Client: How does a binder grip a surface where a few greasy side chains lie among carboxylates and exposed loop backbone? That is the problem on glycine cleavage system protein H from an unclassified Chloroflexota.

The target is: MFKVKQGCWYSQAGMWVQLEDGLARAGVTDFAQQTSGDVAFVALPRPGSTIRQGASLGEIETVKVTFDVTSPVSGGVREVNPALEDSPELVNQDPYGAGWLVLVELSDWETDRANLLTAEQYLDVMRAQAEEEAKNR

The starting minibinder is: SEELKEIREEYAEEVFEKLALEEAKKLRKELKKKNLSKEEIEEIKEKFFNLLKKIYEELKELFEENEEITEEEFYNKLKKQFEHIFDLILKSIQ

Folding the sequences together gives this model.
């Protein structure tokens, strides 16, 4: 069972976005972290960096694989989660809370939002993908 | 039997993931203490995981083919080998 947090926006790449007083907080969804495995290392951009929606935000490494994390929004990185250097497992344990990745000063939210999904849309996409994978084995 | 071999393989994989993650946590903390480039860190991580995987495959093969080796014996031997690999890697970055 994969959880989806109400009140967030979602990318098809498995990222969530929560607006916070002119900033946007982002992380990986519960679906994304469950399919990736136990996180050993997280590489995130430096505060002050500029990121674009759909571009590489960083990398998450499990003991078996490394995968790229794509940004759900465009803007300046205000902060990265300092807890993930010592406790990257928070990405698995609390993906919508303590496992957040970045806090972004949005540069073009209206454009970003147009390319994002609501919680209901993301849940429907996840369910359709899971049902399709079950059919195809 | 085939069913027993599958159970032993599943156990071996779970042990690998658990022990490898524990050693990776230790390596992460040690790498944080060093003034290493991003490239140096990636090379060290690659060497580390390659060594862990190599010894795991060797010990897994013995465990799966020798029913007299208990799960506890496999766990303890893999753990000791992983700790040894960690010490070698740590020494190499001094």

Consultant: It must cover the nonpolar patches while giving nearby polar groups partners. Every structure and binding outcome here is predicted, not measured. At the start, binder helix 1 lays Ala20, Leu21 and Ala24 against target Val63, Ala40 and Phe41, respectively, with Glu17, Arg28 and Lys32 making polar contacts. Helix 2 adds Lys45 and Phe49. Each design is compared with the template, the best design so far.

Client: Does R28M impair binding?

Consultant: Yes, predicted binding is badly impaired. Binder Arg28 hydrogen-bonds to the backbone of target Ala40, Glu85 and Asp86 and rests against Phe41 and Pro88. Methionine keeps a long chain but cannot donate those bonds, which probably explains why no reliable complex emerges.

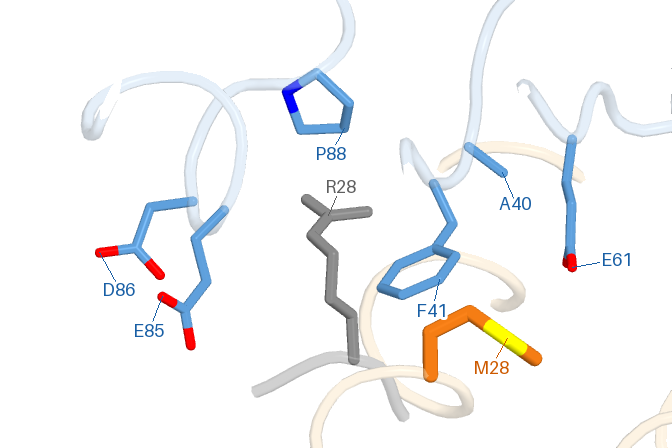
R28M near target Ala40, Phe41, Glu85 and Asp86, with the old side chain gray, the new one orange and target residues blue. These views use one predicted model apiece and draw its polar contacts as dashes; the text counts only contacts that most of the models share.

Client: Should I expect E42K+E46H to leave binding intact, or change it?

Consultant: Expect it to stay about the same. Binder Glu42 sits near the like charges of target Glu59 and Glu61. Lysine removes that apparent repulsion but only grazes Glu59, and position 46 finds no steady partner before or after. The template stays.

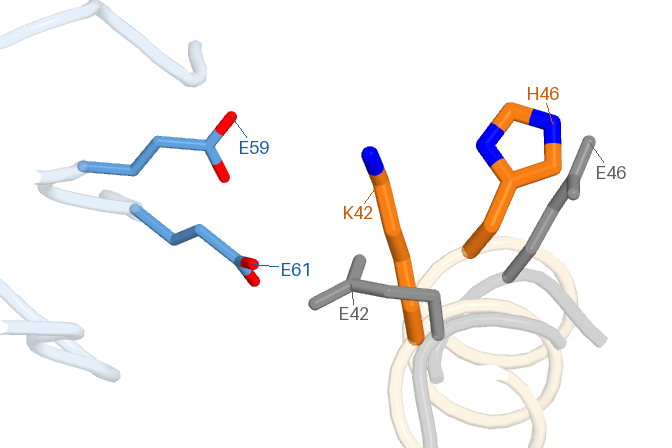
E42K+E46H with target Glu59 and Glu61.

Client: What's K45L likely to do to binding?

Consultant: Likely diminish it sharply. Binder Lys45, in helix 2, lies against target Phe41 and forms a salt bridge with Glu61. Leucine offers hydrocarbon without charge, and the binder's placement becomes uncertain.

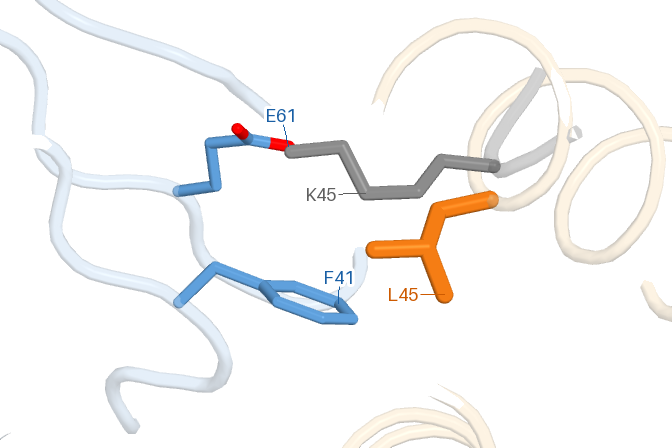
K45L laid onto the template's pose, with target Phe41 and Glu61.

Client: Is binding impaired by K25H+R28M?

Consultant: Yes, it is predicted to be impaired. Binder Lys25 only brushes target Glu89, while Arg28 again gives up its backbone bonds. With no dependable pose, histidine's role is unclear, but it does not restore the template's performance.

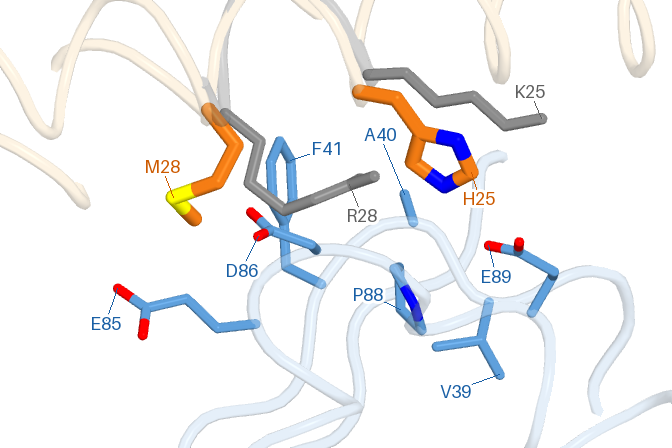
K25H+R28M with target Ala40, Phe41, Glu85, Asp86 and Glu89.

Client: Suppose K45M were introduced. What would happen to binding?

Consultant: It would probably weaken greatly. Methionine resembles lysine's flexible stem and could in principle cover target Phe41, yet no clear pose results. Together with leucine, this suggests the position needs a positive tip in these acidic surroundings.

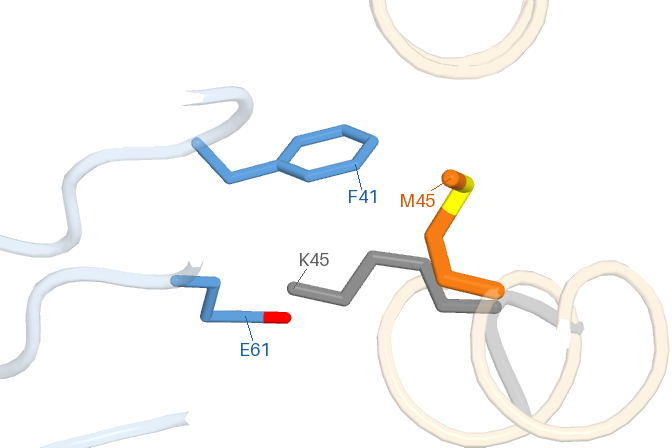
K45M laid onto the template's pose, with target Phe41 and Glu61.

Client: Does F16Y+A20K+N66D impair binding?

Consultant: Yes, severely, in the prediction. Binder Ala20 sits against target Val63, while Phe16 and the loop residue Asn66 have no steady target contact. A long, charged lysine may not fit there, but the loss of a settled pose cannot be assigned to one edit.

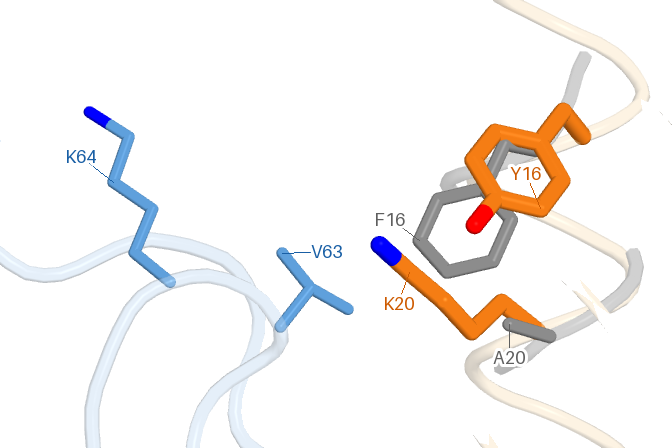
A20K and F16Y with target Val63 and Lys64.

Client: Should I expect L21M+K45F to leave binding intact, or change it?

Consultant: Expect a change for the worse. Binder Leu21 covers target Ala40, and methionine keeps that position nonpolar. Phenylalanine removes the charge that Lys45 offers target Glu61. The unresolved pose fits the other Lys45 replacements, though L21M may contribute.

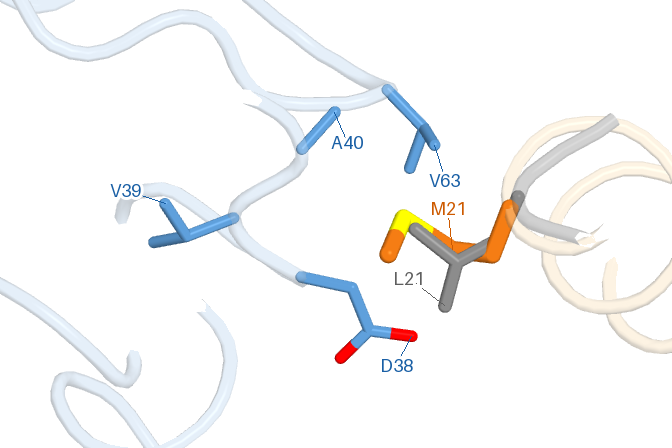
L21M with target Asp38, Val39, Ala40 and Val63.

Client: What's F16Y+R28L+K32V likely to do to binding?

Consultant: Likely diminish it greatly. Binder Lys32 forms salt bridges with target Glu85 and Asp86, whose backbone Arg28 holds. Leucine and valine can do neither job, plausibly explaining why no convincing complex appears. The effect of tyrosine at 16 cannot be separated.

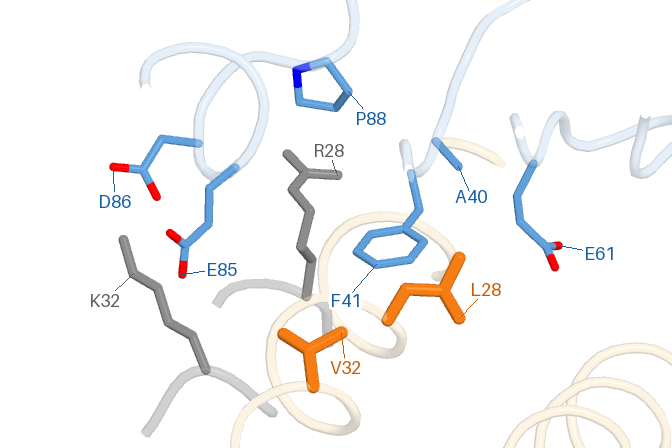
R28L and K32V with target Ala40, Phe41, Glu85 and Asp86.

Client: Is binding impaired by L21R+A24N+R28K?

Consultant: Yes, modelled binding is impaired, and the pose is doubtful. Polar groups replace binder Leu21 and Ala24, which cover target Ala40 and Phe41. Lysine keeps the charge at 28 but lacks arginine's broad fan of hydrogen-bond donors. Any of these could matter.

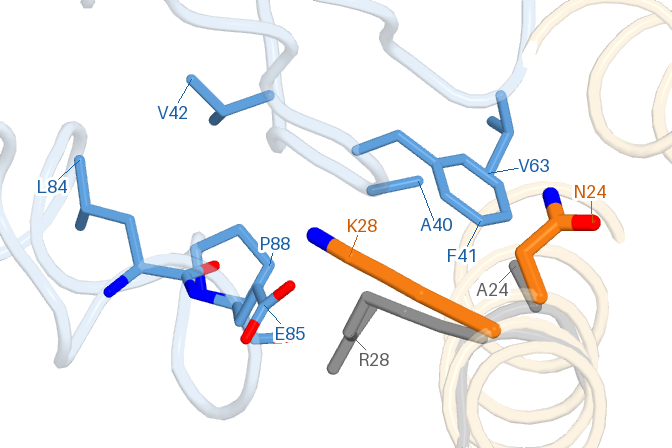
R28K and A24N laid onto the template's pose, with target Ala40, Phe41 and Glu85.

Client: Suppose A24F+K32I+K45N were introduced. What would happen?

Consultant: Binding would probably weaken a great deal. A bulky ring replaces the small alanine facing target Phe41, and the binder loses the lysines that pair with target Glu85, Asp86 and Glu61. Crowding and lost charge are both plausible causes, with no trustworthy pose to distinguish them.

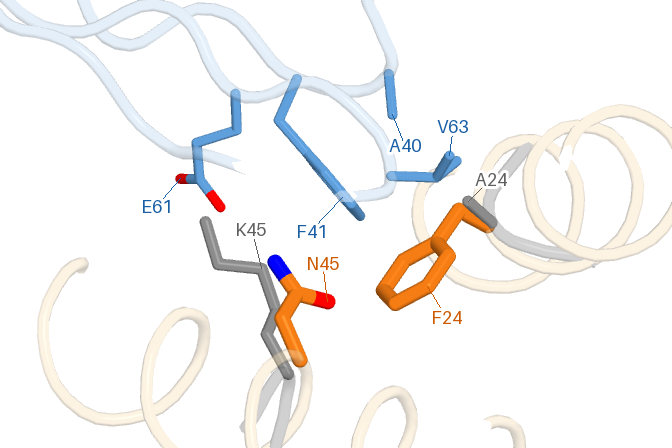
K45N and A24F laid onto the template's pose, with target Ala40, Phe41 and Glu61.

Client: Does L21F+R28I impair binding?

Consultant: Yes, heavily, by prediction, and the binder finds no definite seat. Phenylalanine enlarges the side chain over target Ala40, and isoleucine cannot reproduce Arg28's hydrogen bonds. The latter loss may suffice, so this says little about the ring at 21.

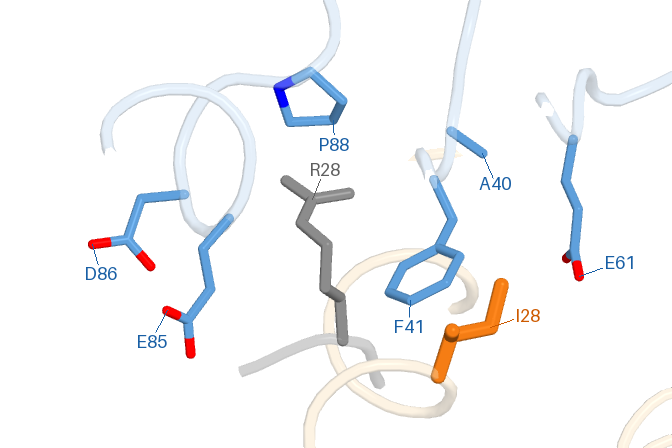
R28I with target Ala40, Phe41, Glu85 and Asp86.

Client: Should I expect F16H+L21R+K32M to leave binding intact, or change it?

Consultant: Expect a large change for the worse. Binder Phe16 has no steady contact to lose, but arginine puts charge where Leu21 covers target Ala40, and methionine forfeits the salt bridges to Glu85 and Asp86. The pose is too uncertain to apportion blame. The starting design remains the template.

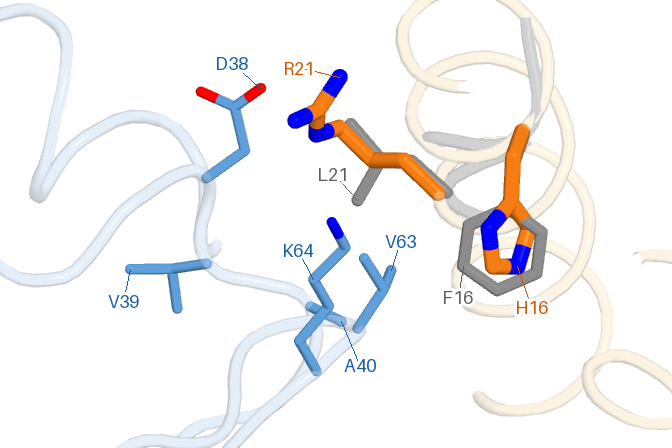
L21R and F16H laid onto the template's pose, with target Asp38, Ala40, Val63 and Lys64.

Client: What's L4E+E46H+F49L likely to do to binding?

Consultant: Likely enhance it, so this becomes the template. Binder Phe49 touches target Phe41 and Val63, whereas the smaller leucine meets Ala40, Phe41 and Glu61. His46 lightly contacts target Glu61 and Thr66, and position 4 stays out of the interface.

Elsewhere on helix 2, Lys38 now hydrogen-bonds to the backbone of target Leu44, and Glu39 pairs with target Arg46. Binder Glu42 leaves its acidic neighbours for target Ala43, while Lys45 loses its bridge to Glu61, so that particular pairing seems dispensable. The helix may be seating better, though no single edit earns the credit.

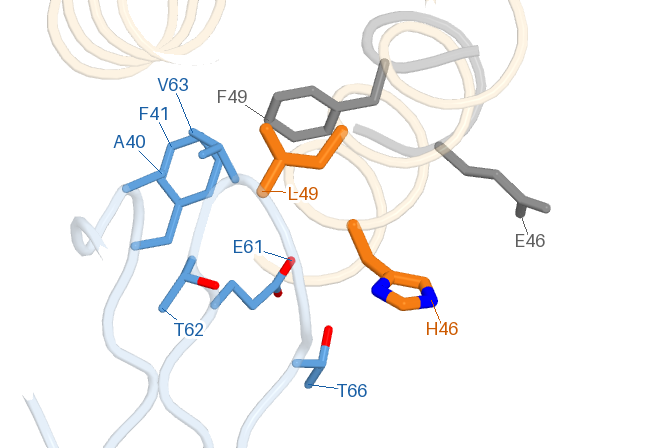
F49L and E46H with target Ala40, Phe41, Glu61, Val63 and Thr66.

Client: Is binding impaired by K53R+L90I?

Consultant: Not at all; predicted binding is greatly enhanced, and both edits carry forward. Binder Lys53, in helix 2, only skims target Val63, Lys64 and Val65. Arginine hydrogen-bonds to the backbone of Thr62, Val63, Lys64 and Val65 and lies against the last two. Its guanidinium can serve several carbonyls at once, making it the likelier cause, although it is not tried alone. Position 90, in helix 3, has no steady target contact either way.

Binder Lys45 also gains a salt bridge to target Glu85 and His46 a hydrogen bond to Glu61, while Glu17 slips off target Val63.

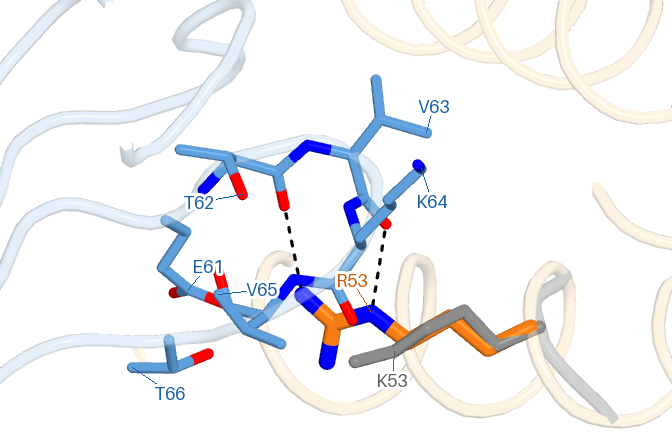
K53R with target Thr62, Val63, Lys64 and Val65.

Client: Suppose F16H were introduced. What would happen to binding?

Consultant: It would likely improve, giving a new template. By now binder Phe16 rests against target Val63, and histidine keeps that contact. Binder Glu17 returns to Val63 but loses its salt bridge with Lys64, and Arg28 regains a bond to the backbone of target Asp86. These shifts do not clearly explain the gain. The same edit fared badly alongside L21R and K32M on the starting design, so a poor combination need not condemn each member.

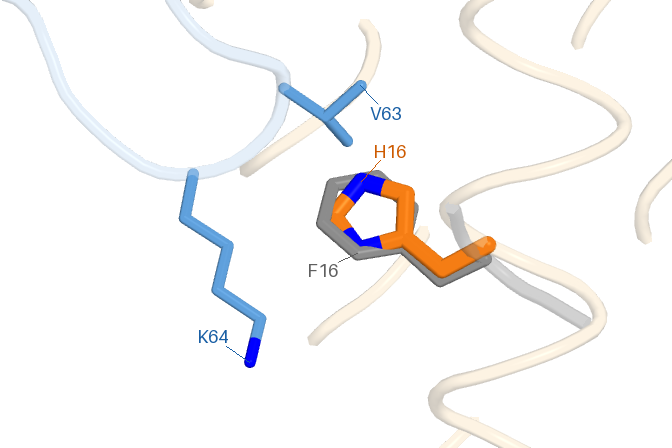
F16H with target Val63 and Lys64.

Client: Does L27W impair binding?

Consultant: Yes, predicted binding is strongly impaired, so the edit is dropped. Leucine and tryptophan at this helix 1 position both make only glancing contact with target Phe41. Binder Ala24 gains contact with target Ala40, but Arg28 loses its bond to the Glu85 backbone. The large ring may disturb that neighbouring anchor, though the contacts only partly explain so large a drop.

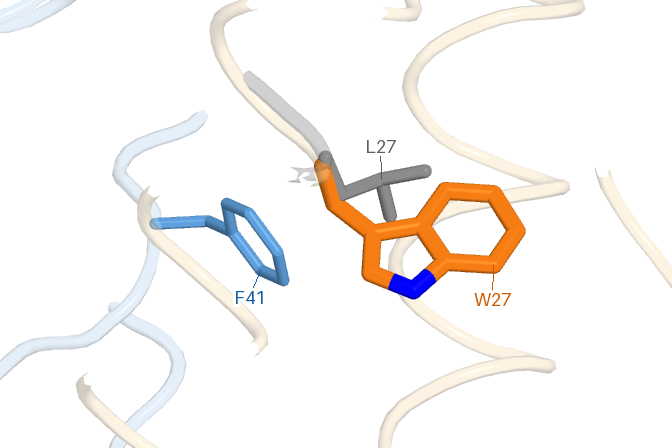
L27W with target Phe41.

Client: Which design comes out best?

Consultant: The one carrying L4E+F16H+E46H+F49L+K53R+L90I. It is predicted to bind far better than the start, with a confidently modelled interface.

Its sequence is: SEEEKEIREEYAEEVHEKLALEEAKKLRKELKKKNLSKEEIEEIKHKFLNLLRKIYEELKELFEENEEITEEEFYNKLKKQFEHIFDLIIKSIQ

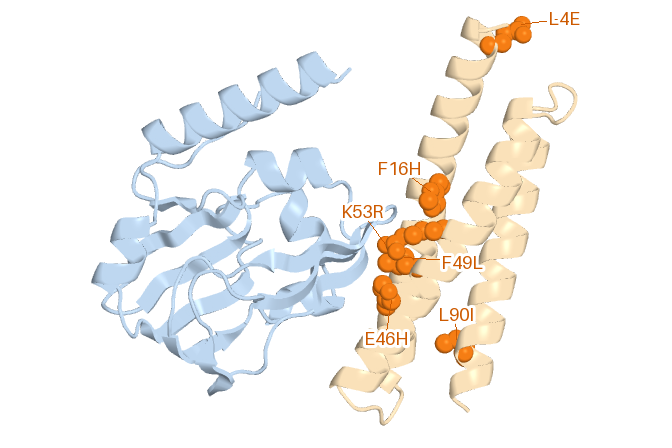
The final complex, with the target pale blue, the binder pale orange and side chains that differ from the start as orange spheres.

Client: What does this target want from a binder?

Consultant: The predictions favor two arginines that reach target backbone: Arg28 at Ala40, Glu85 and Asp86, and Arg53 along Thr62 to Val65. Between them, they favor modest nonpolar side chains, the binder's Ala20, Leu21, Ala24 and Leu49, over target Ala40, Phe41 and Val63, with His16 also beside Val63. Binder Lys45 covers Phe41 while offering charge to the target's acids. Around the edge, binder Lys32, Glu39 and His46 partner target Asp86, Arg46 and Glu61, though their individual worth is untested.

The predictions argue against trading Arg28 or Lys45 for nonpolar residues, and against tryptophan at 27. Less certainly, since those edits come only in combinations, they discourage charge or extra bulk at 20, 21 and 24, and removing the charge at 32.